# Variants of a helical minibinder against a Piroplasmida elongation factor

The starting design is a 65-residue minibinder of three helices, and the modelling cannot say reliably how it sits on its target, an elongation factor from Piroplasmida. All structures and binding outcomes here are computed, and none comes from an experiment.

Target sequence: MFGRGHTLILRRLFASVSASSLKQGTIFLHQGKYCEVVSSRQMKQGRGSSSIQVEYLDLSNRKMFTQNYAVGSKVEKVDLEKKSGLVQYVDEESKNLVVSDHNFEDKVVDLELVGPGYELLTSGDEIQLFYHEESVVKVGLPNHILSKIKY

Starting binder sequence: NEFRDFMEEMRELYRRFEELLERGGGEEDLEEVERELERIYERYGSPEREAYFSLMRRFIEEARQ

The predicted pose of the binder on its target:
């Protein structure tokens, strides 16, 4: 008997968490967008008050932003499901990456979401597709590419 | 074309594999999945398709653990 394949229940999983708990790598929703925490710090704003300054990456376009939260603010943390995918090809005209997903189905991913290093992808490369519900919100590139695009 | 046919067979095999995992199939069921994977390999195997077979084999190995 092979019971190893229990996937999490398909229902939407949301966690309202304190902004103070946001750490590097945490995914959260901000203004309807998936965001990844790059750094956070607690700051003193004035006499007796403080805030949490969060630097984050908008995962859809990979632009950096900063947001301040009052201490005690709540944010919507998102847990992503990581699944393997295999690169079929890069379509420069449509600006899409075409992959075979974990079900061996075609999945189309915007190159802007993939970000730097997409140019080094070749057919058969394994990537990680990070899902929230049915949407790919992040792509993990293989180490041989990440080592070439560092800085 | 041939790549589409290959992918359709891989997808169908994966669905069968997933169904077996959900209902708690036994080692004999996984061996049947492996035999079908080998049949697909005999028909469609090539250097550029090796990654797809390696991925499916990895899924089967993970299920055994």
């Amino acid at each position: 008997m092979f019971g190893r394949g229990h996937t999490l229940i398909l229902r939407r999983l949301f966690a309202s968490v304190s902004a103070s708990s946001l750490k590097q790598g945490t995914i959260f929703l901000h203004q309807g967008k998936y965001c990844e925490v790059v750094s956070s710090r607690q700051m003193k704003q004035g006499r007796g008050s403080s805030s949490i300054q969060v630097e984050y990456l908008d995962l859809s376009n990979r632009k950096m932003f900063t947001q301040n939260y009052a201490v005690g603010s709540k944010v919507e943390k998102v847990d992503l499901e990581k699944k393997s995918g295999l690169v079929q090809y890069v379509d420069e005209e449509s600006k899409n990456l075409v992959v075979s997903d974990h079900n061996f189905e075609d999945k189309v991913v915007d190159l802007e979401l993939v970000g730097p290093g997409y140019e080094l992808l070749t057919s058969g490369d394994e990537i990680q597709l990070f899902y929230h519900e049915e949407s790919v919100v992040k792509v993990g590139l293989p180490n041989h590419i990440l080592s070439k695009i560092k800085y | 074309n041939e790549f589409r046919d290959f992918m359709e067979e891989m997808r169908e095999l994966y669905r069968r594999f997933e169904e077996l995992l959900e209902r708690g199939g036994g080692e004999e069921d996984l061996e049947e999945v492996e035999r079908e994977l080998e049949r697909i390999y005999e028909r469609y195997g090539s250097p550029e398709r090796e990654a797809y077979f390696s991925l499916m084999r990895r899924f089967i190995e993970e299920a055994r653990q």

Each step makes one or two changes to the baseline, meaning the best design so far, and is judged against it.

## Step 1: L30M+A51T

L30M+A51T gives a predicted loss. Methionine replaces a leucine in binder helix 2, and threonine, which is less suited to helices, replaces a small alanine in helix 3. Neither design has a reliable placement, so contacts cannot explain the result. The starting design remains the baseline.

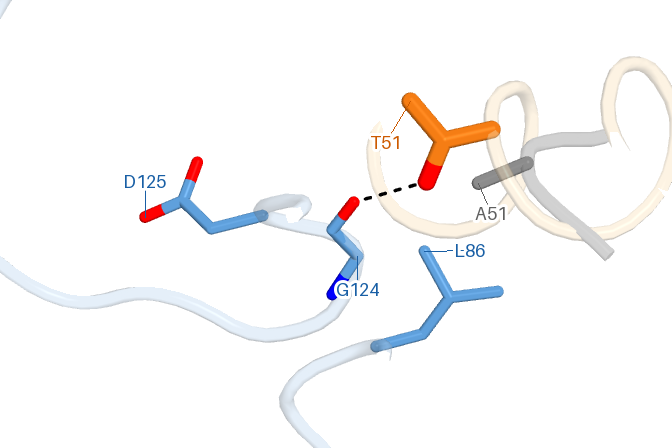
A51T is shown with the old side chain in gray, the new one in orange, and target L86, G124 and D125 in blue. Here and below, any dashes link polar atoms that lie close in one sampled model; the text counts only contacts that most of the models share.

## Step 2: L21F+L30V

The predicted effect of L21F+L30V is probably negative, and the pair is dropped. Helix 1 gains an aromatic ring while helix 2 receives a shorter side chain. Either could disturb the binder's own packing, but there is no dependable interface to examine.

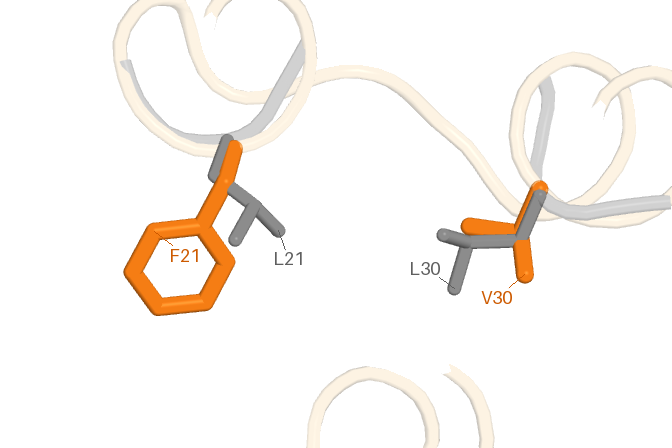
L21F+L30V is shown with the old binder laid onto the new pose and no target residue near enough to draw.

## Step 3: F3I+Y14I

F3I+Y14I brings a predicted loss and is not kept. Two aromatic residues on helix 1 become isoleucine, which offers less surface for packing. The binder's position is uncertain before and after, and the two effects cannot be separated.

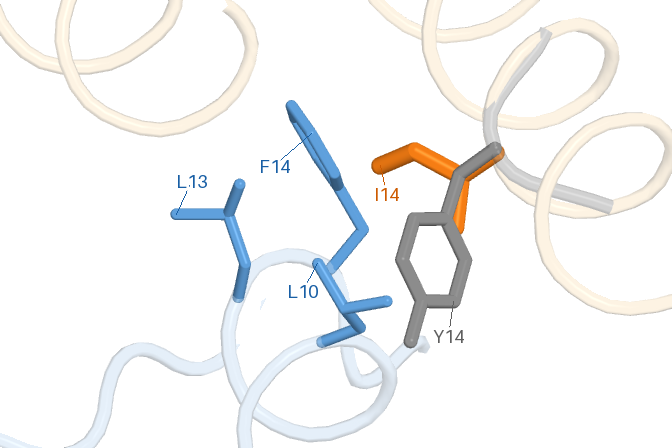
Y14I appears with target L10, L13 and F14, the old binder overlaid on the new pose.

## Step 4: Y14V

Y14V alone has a negative predicted effect, so the baseline stands. There are still no trustworthy contacts to compare. Together with step 3, the result suggests that a β-branched hydrophobic residue is a poor substitute for this helix 1 tyrosine.

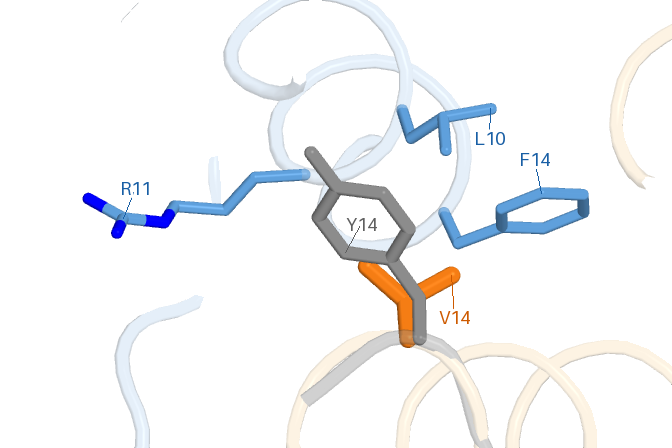
Y14V appears with target L10, R11 and F14, the old binder overlaid on the new pose.

## Step 5: E62W

With E62W, the result is a predicted loss. A charged residue near the end of helix 3 becomes a bulky aromatic one, and the binder still finds no settled site. The cause is unclear, and E62 stays.

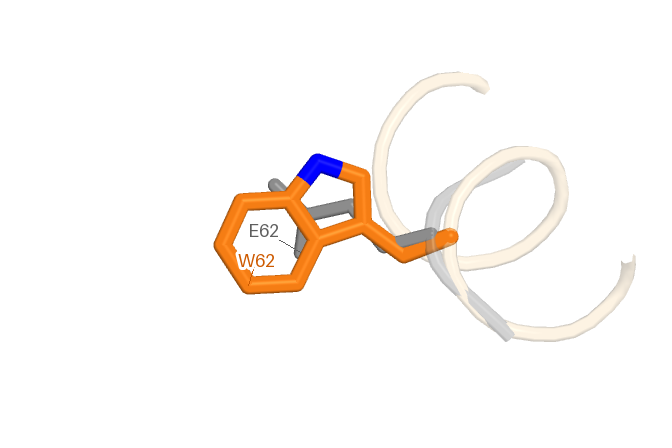
E62W is shown with the old binder superposed on the new pose and no target residue within drawing range.

## Step 6: M7R+R11K

M7R+R11K leaves the prediction essentially unchanged and is not adopted. On helix 1, position 7 gains a positive charge and position 11 keeps one. Since neither design docks in a well-defined way, the tie says little about what these positions would tolerate in an interface.

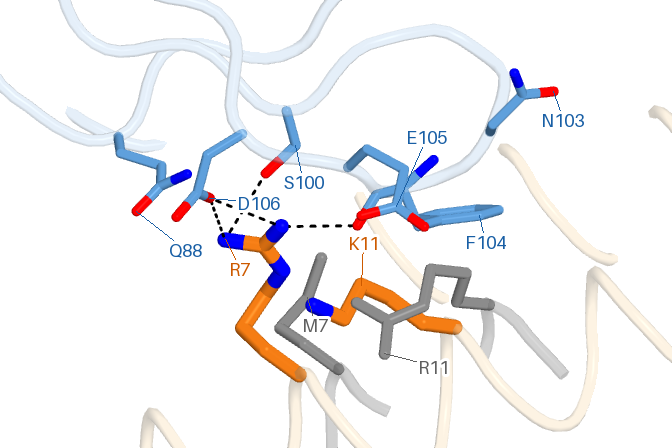
M7R+R11K is shown with target Q88, S100, N103, F104, E105 and D106.

## Step 7: F3D+L30K

For F3D+L30K the predicted effect is negative, and both changes are discarded. Charges replace hydrophobic side chains in helices 1 and 2. That could weaken packing, although the placement is too uncertain in both designs to show it.

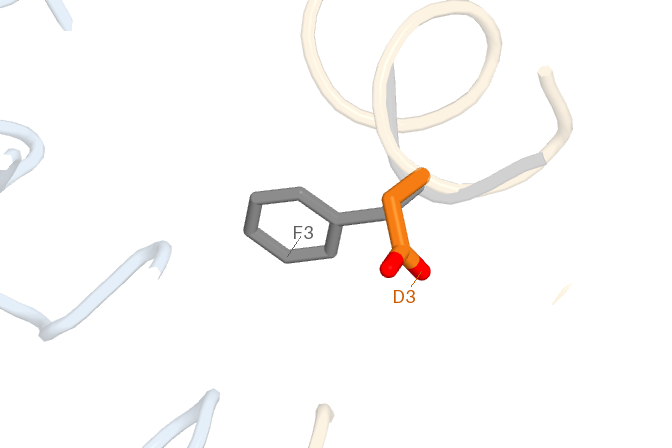
F3D is shown with the old binder laid onto the new pose and no target residue close enough to include.

## Step 8: L20I+G25D

L20I+G25D gives a large predicted gain and becomes the baseline. The binder now has a defined placement, with helices 1 and 3 against target strands around F104.

Yet neither I20 in helix 1 nor D25 in the following loop keeps a contact with the target, so the benefit is presumably indirect. Aspartate in the middle of three glycines may restrict a floppy loop, or isoleucine may adjust how the helices meet. Neither change is tested alone, so the credit belongs to the pair.

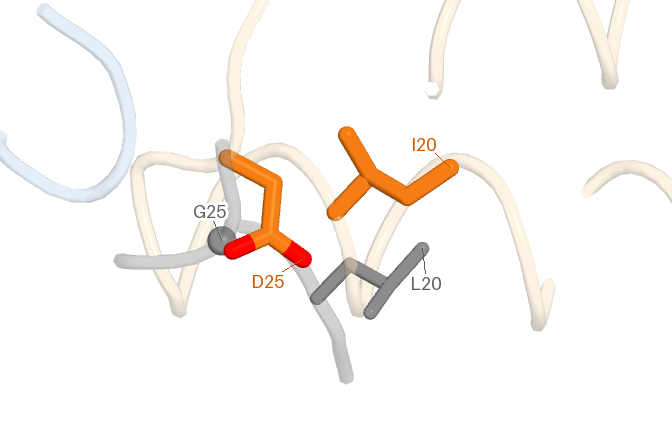
L20I+G25D is shown with no target residue near enough to draw.

## Step 9: E8R+F59Y

The predicted effect of E8R+F59Y is positive, and both changes are carried forward. Position 8 on helix 1 has no lasting target contact with either side chain. On helix 3, F59 rests against target F104. Tyrosine preserves that packing and adds a hydrogen bond to the backbone of target H102, in a loop. The added hydroxyl is a plausible source of the gain, but the charge reversal at position 8 may also contribute.

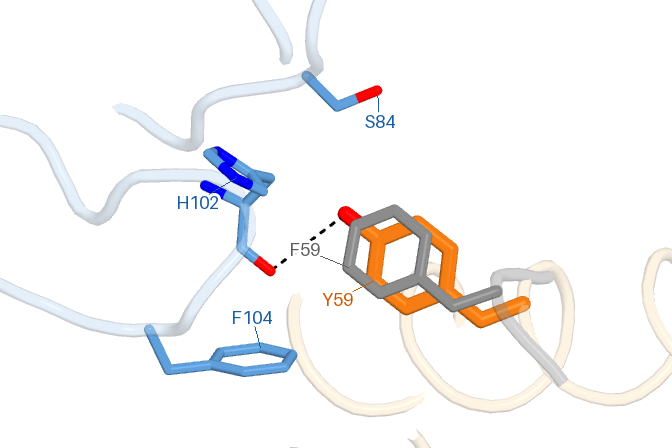
F59Y is shown with target S84, H102 and F104.

## Step 10: E22A

E22A is predicted to be about neutral, and the baseline keeps E22. Neither glutamate nor alanine engages the target consistently from this spot late in helix 1, which fits the lack of effect.

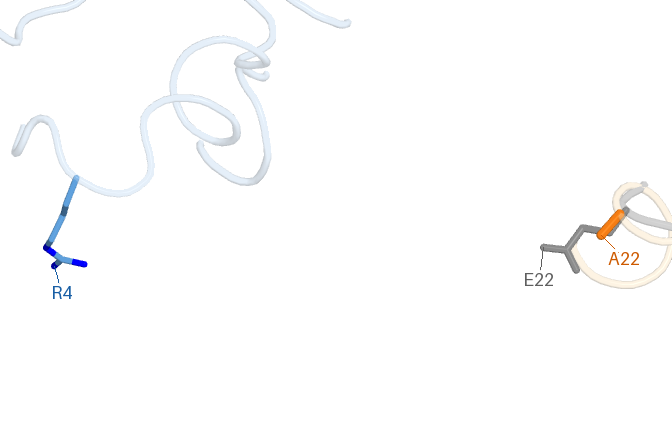
E22A is shown with target R4.

## Step 11: E22I+E48L

E22I+E48L produces a predicted loss and is set aside. Position 22 stays out of the interface. On helix 3, E48 only grazes target S123, and leucine holds no contact there. Farther along that helix, Y59 loses its hydrogen bond to the target H102 backbone. Replacing two charged residues with hydrophobic ones may shift the binder, though which change matters is unresolved.

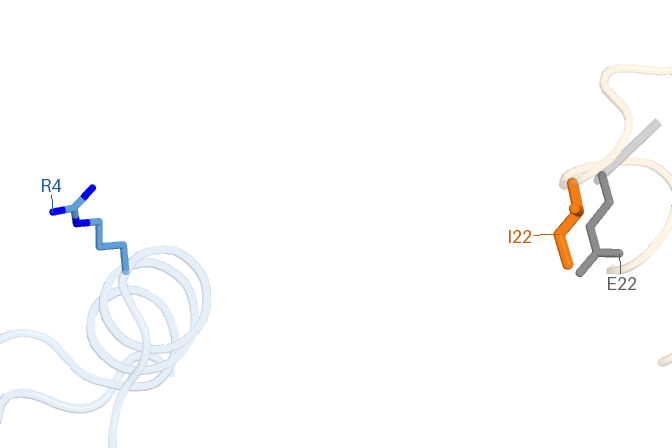
E22I is shown with target R4.

## Step 12: Y14R

Y14R yields a predicted gain and joins the baseline. The helix 1 tyrosine lies against target N103 and F104. Arginine retains that packing and adds hydrogen bonds to target N103 and the backbone of H102. It appears to suit this junction of strand and loop because its long stem can pack while its tip donates hydrogen bonds.

Binder Y59 meanwhile loses its own bond to the H102 backbone and its packing against F104. The new contacts seem to outweigh that cost.

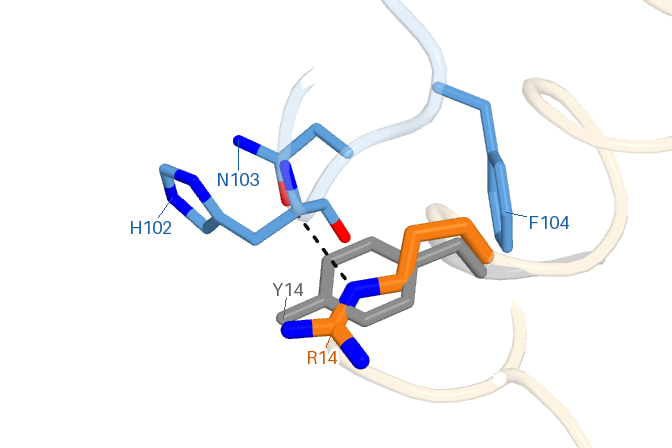
Y14R is shown with target H102, N103 and F104.

## Step 13: M7R+R58M

M7R+R58M causes a large predicted loss and is rejected. In the baseline, M7 on helix 1 presses against target F104, while R58 on helix 3 forms a hydrogen bond with target S84 and a salt bridge with target E126. The variant no longer has a reliable placement. Methionine cannot reproduce the polar interactions of R58, and arginine puts a charge into a hydrophobic contact, so either change could be responsible.

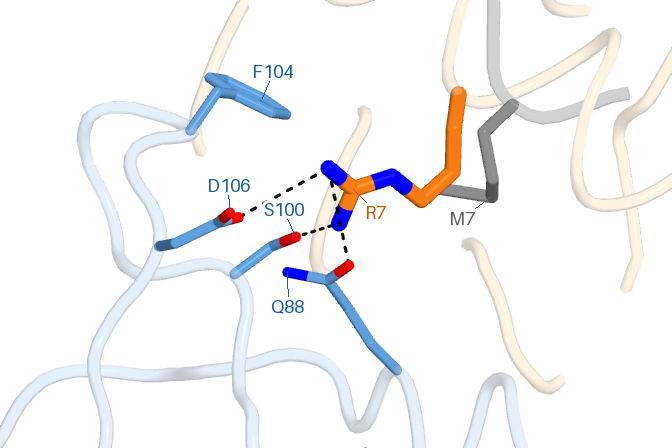
M7R is shown with target Q88, S100, F104 and D106.

## Step 14: M7K+R14G

The predicted effect of M7K+R14G is negative, leaving the baseline as it is. Like methionine, K7 packs against target F104, and it adds hydrogen bonds to target Q88 and S100 and a salt bridge with D106. Glycine, however, gives up everything R14 does at target H102, N103 and F104, and binder R11 loses its hydrogen bond to the F104 backbone.

These losses, perhaps with a loosening of helix 1 by glycine, may outweigh what lysine adds. The value of M7K alone is unknown.

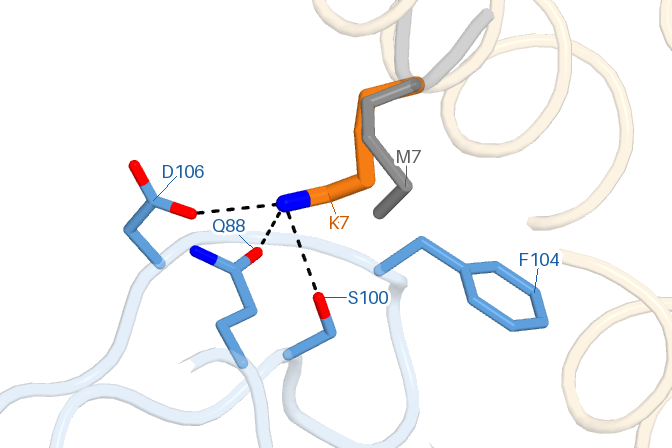
M7K is shown with target Q88, S100, F104 and D106.

## Step 15: Y52F

Y52F results in a predicted loss, so tyrosine stays. From helix 3, Y52 packs against target L86, S100 and F104 and hydrogen-bonds to S100. Phenylalanine still meets L86 and F104 but no longer engages S100. Because only the hydroxyl is removed, the comparison suggests that this site rewards a polar tip as well as a ring.

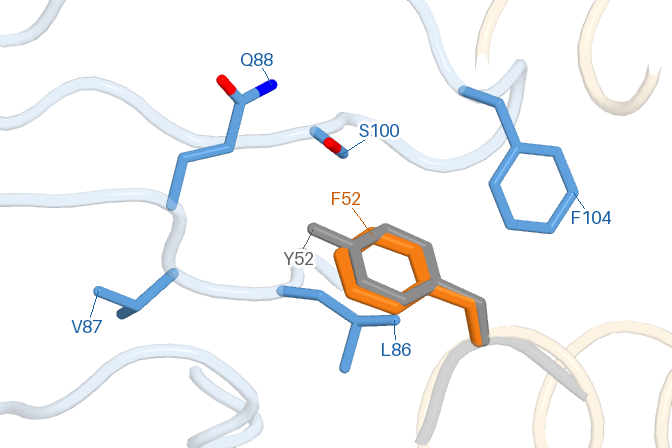
Y52F is shown with target L86, V87, Q88, S100 and F104.

## Step 16: R58W

For R58W the predicted effect is strongly negative, and arginine is retained. The hydrogen bond to target S84 and the salt bridge with target E126 disappear, and tryptophan establishes nothing in their place. This single change suggests that these two strand residues call for reach and positive charge, which aromatic bulk cannot replace.

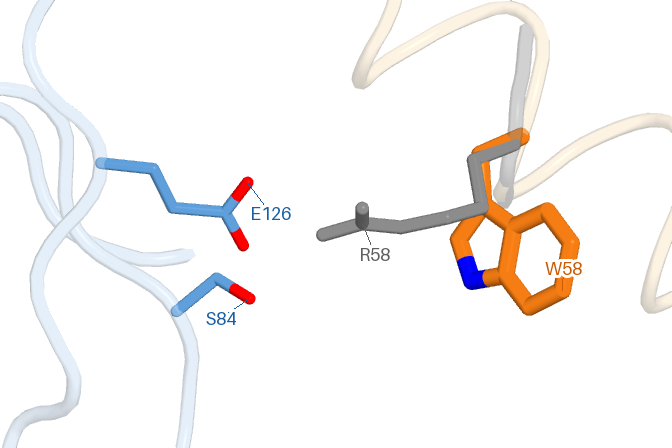
R58W is shown with target S84 and E126.

## Step 17: R14T+L55Y

R14T+L55Y leads to a large predicted loss and is not kept. In the baseline, R14 bonds to the target loop at H102 and N103, and L55 on helix 3 fits against target S84 and L86. After the changes, the binder's position becomes uncertain. Threonine is probably too short to stand in for arginine, and tyrosine may crowd the space leucine fills, but their shares of the loss are unknown.

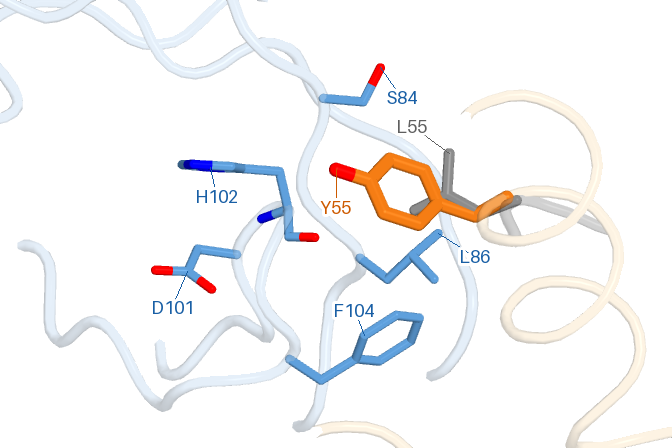
L55Y is shown with target S84, L86, D101, H102 and F104.

## Step 18: R58Y+Y59T

R58Y+Y59T has a strongly negative predicted effect and is dropped. Y58 loses arginine's links to target S84 and E126. Y59 only brushes target S84, H102 and F104 in the baseline, and threonine keeps no regular contact.

The disruption extends along helix 3, where Y52 loses its bond and packing with target S100, and L55 comes away from target S84. Losing R58 is a likely contributor given step 16, although Y59T may add to the damage.

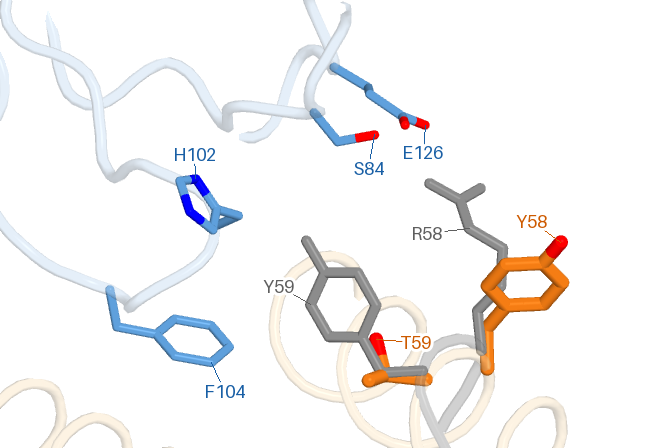
R58Y+Y59T is shown with target S84, H102, F104 and E126.

## The final design: E8R+Y14R+L20I+G25D+F59Y

The best design overall is the baseline set in step 12, which combines the changes from steps 8, 9 and 12. It shows a large predicted gain over the start, and its interface is modelled with confidence.

Final binder sequence: NEFRDFMREMRELRRRFEEILERGDGEEDLEEVERELERIYERYGSPEREAYFSLMRRYIEEARQ

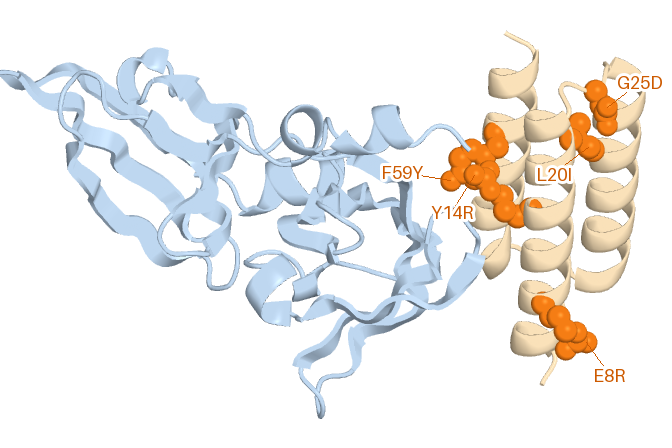
The whole final complex is shown with the target in pale blue, the binder in pale orange, and side chains that differ from the start as orange spheres.

## What this target wants from a binder

The predictions favor hydrophobic cover over target F104 and L86. Binder M7, M10, Y52 and M56 gather around F104, while A51, Y52 and L55 cover L86. A51 also meets target G124, and F3 lies against target Q88. Tyrosine is preferred to phenylalanine at position 52, apparently for its bond to target S100. Support for the other side chains is less direct, since M10 and M56 are never varied and the rest change only in pairs.

Around that patch, the predictions favor long, positively charged hydrogen-bond donors. Binder R58 links target S84 and E126, and every variant lacking it shows a large predicted loss. R14 reaches target N103 and the H102 backbone and outperforms tyrosine. R11 bonds to the target F104 backbone and forms a salt bridge with E105, though it is never tested alone.

Away from the interface, the predictions favor keeping binder I20 and D25 together. R8 and Y59 are also supported as a pair, although Y59 has little contact once R14 is present. The changes they disfavor are replacing R58 with an aromatic or hydrophobic residue, removing the Y52 hydroxyl, placing a small or β-branched residue at position 14 and, less certainly, enlarging A51 or L55.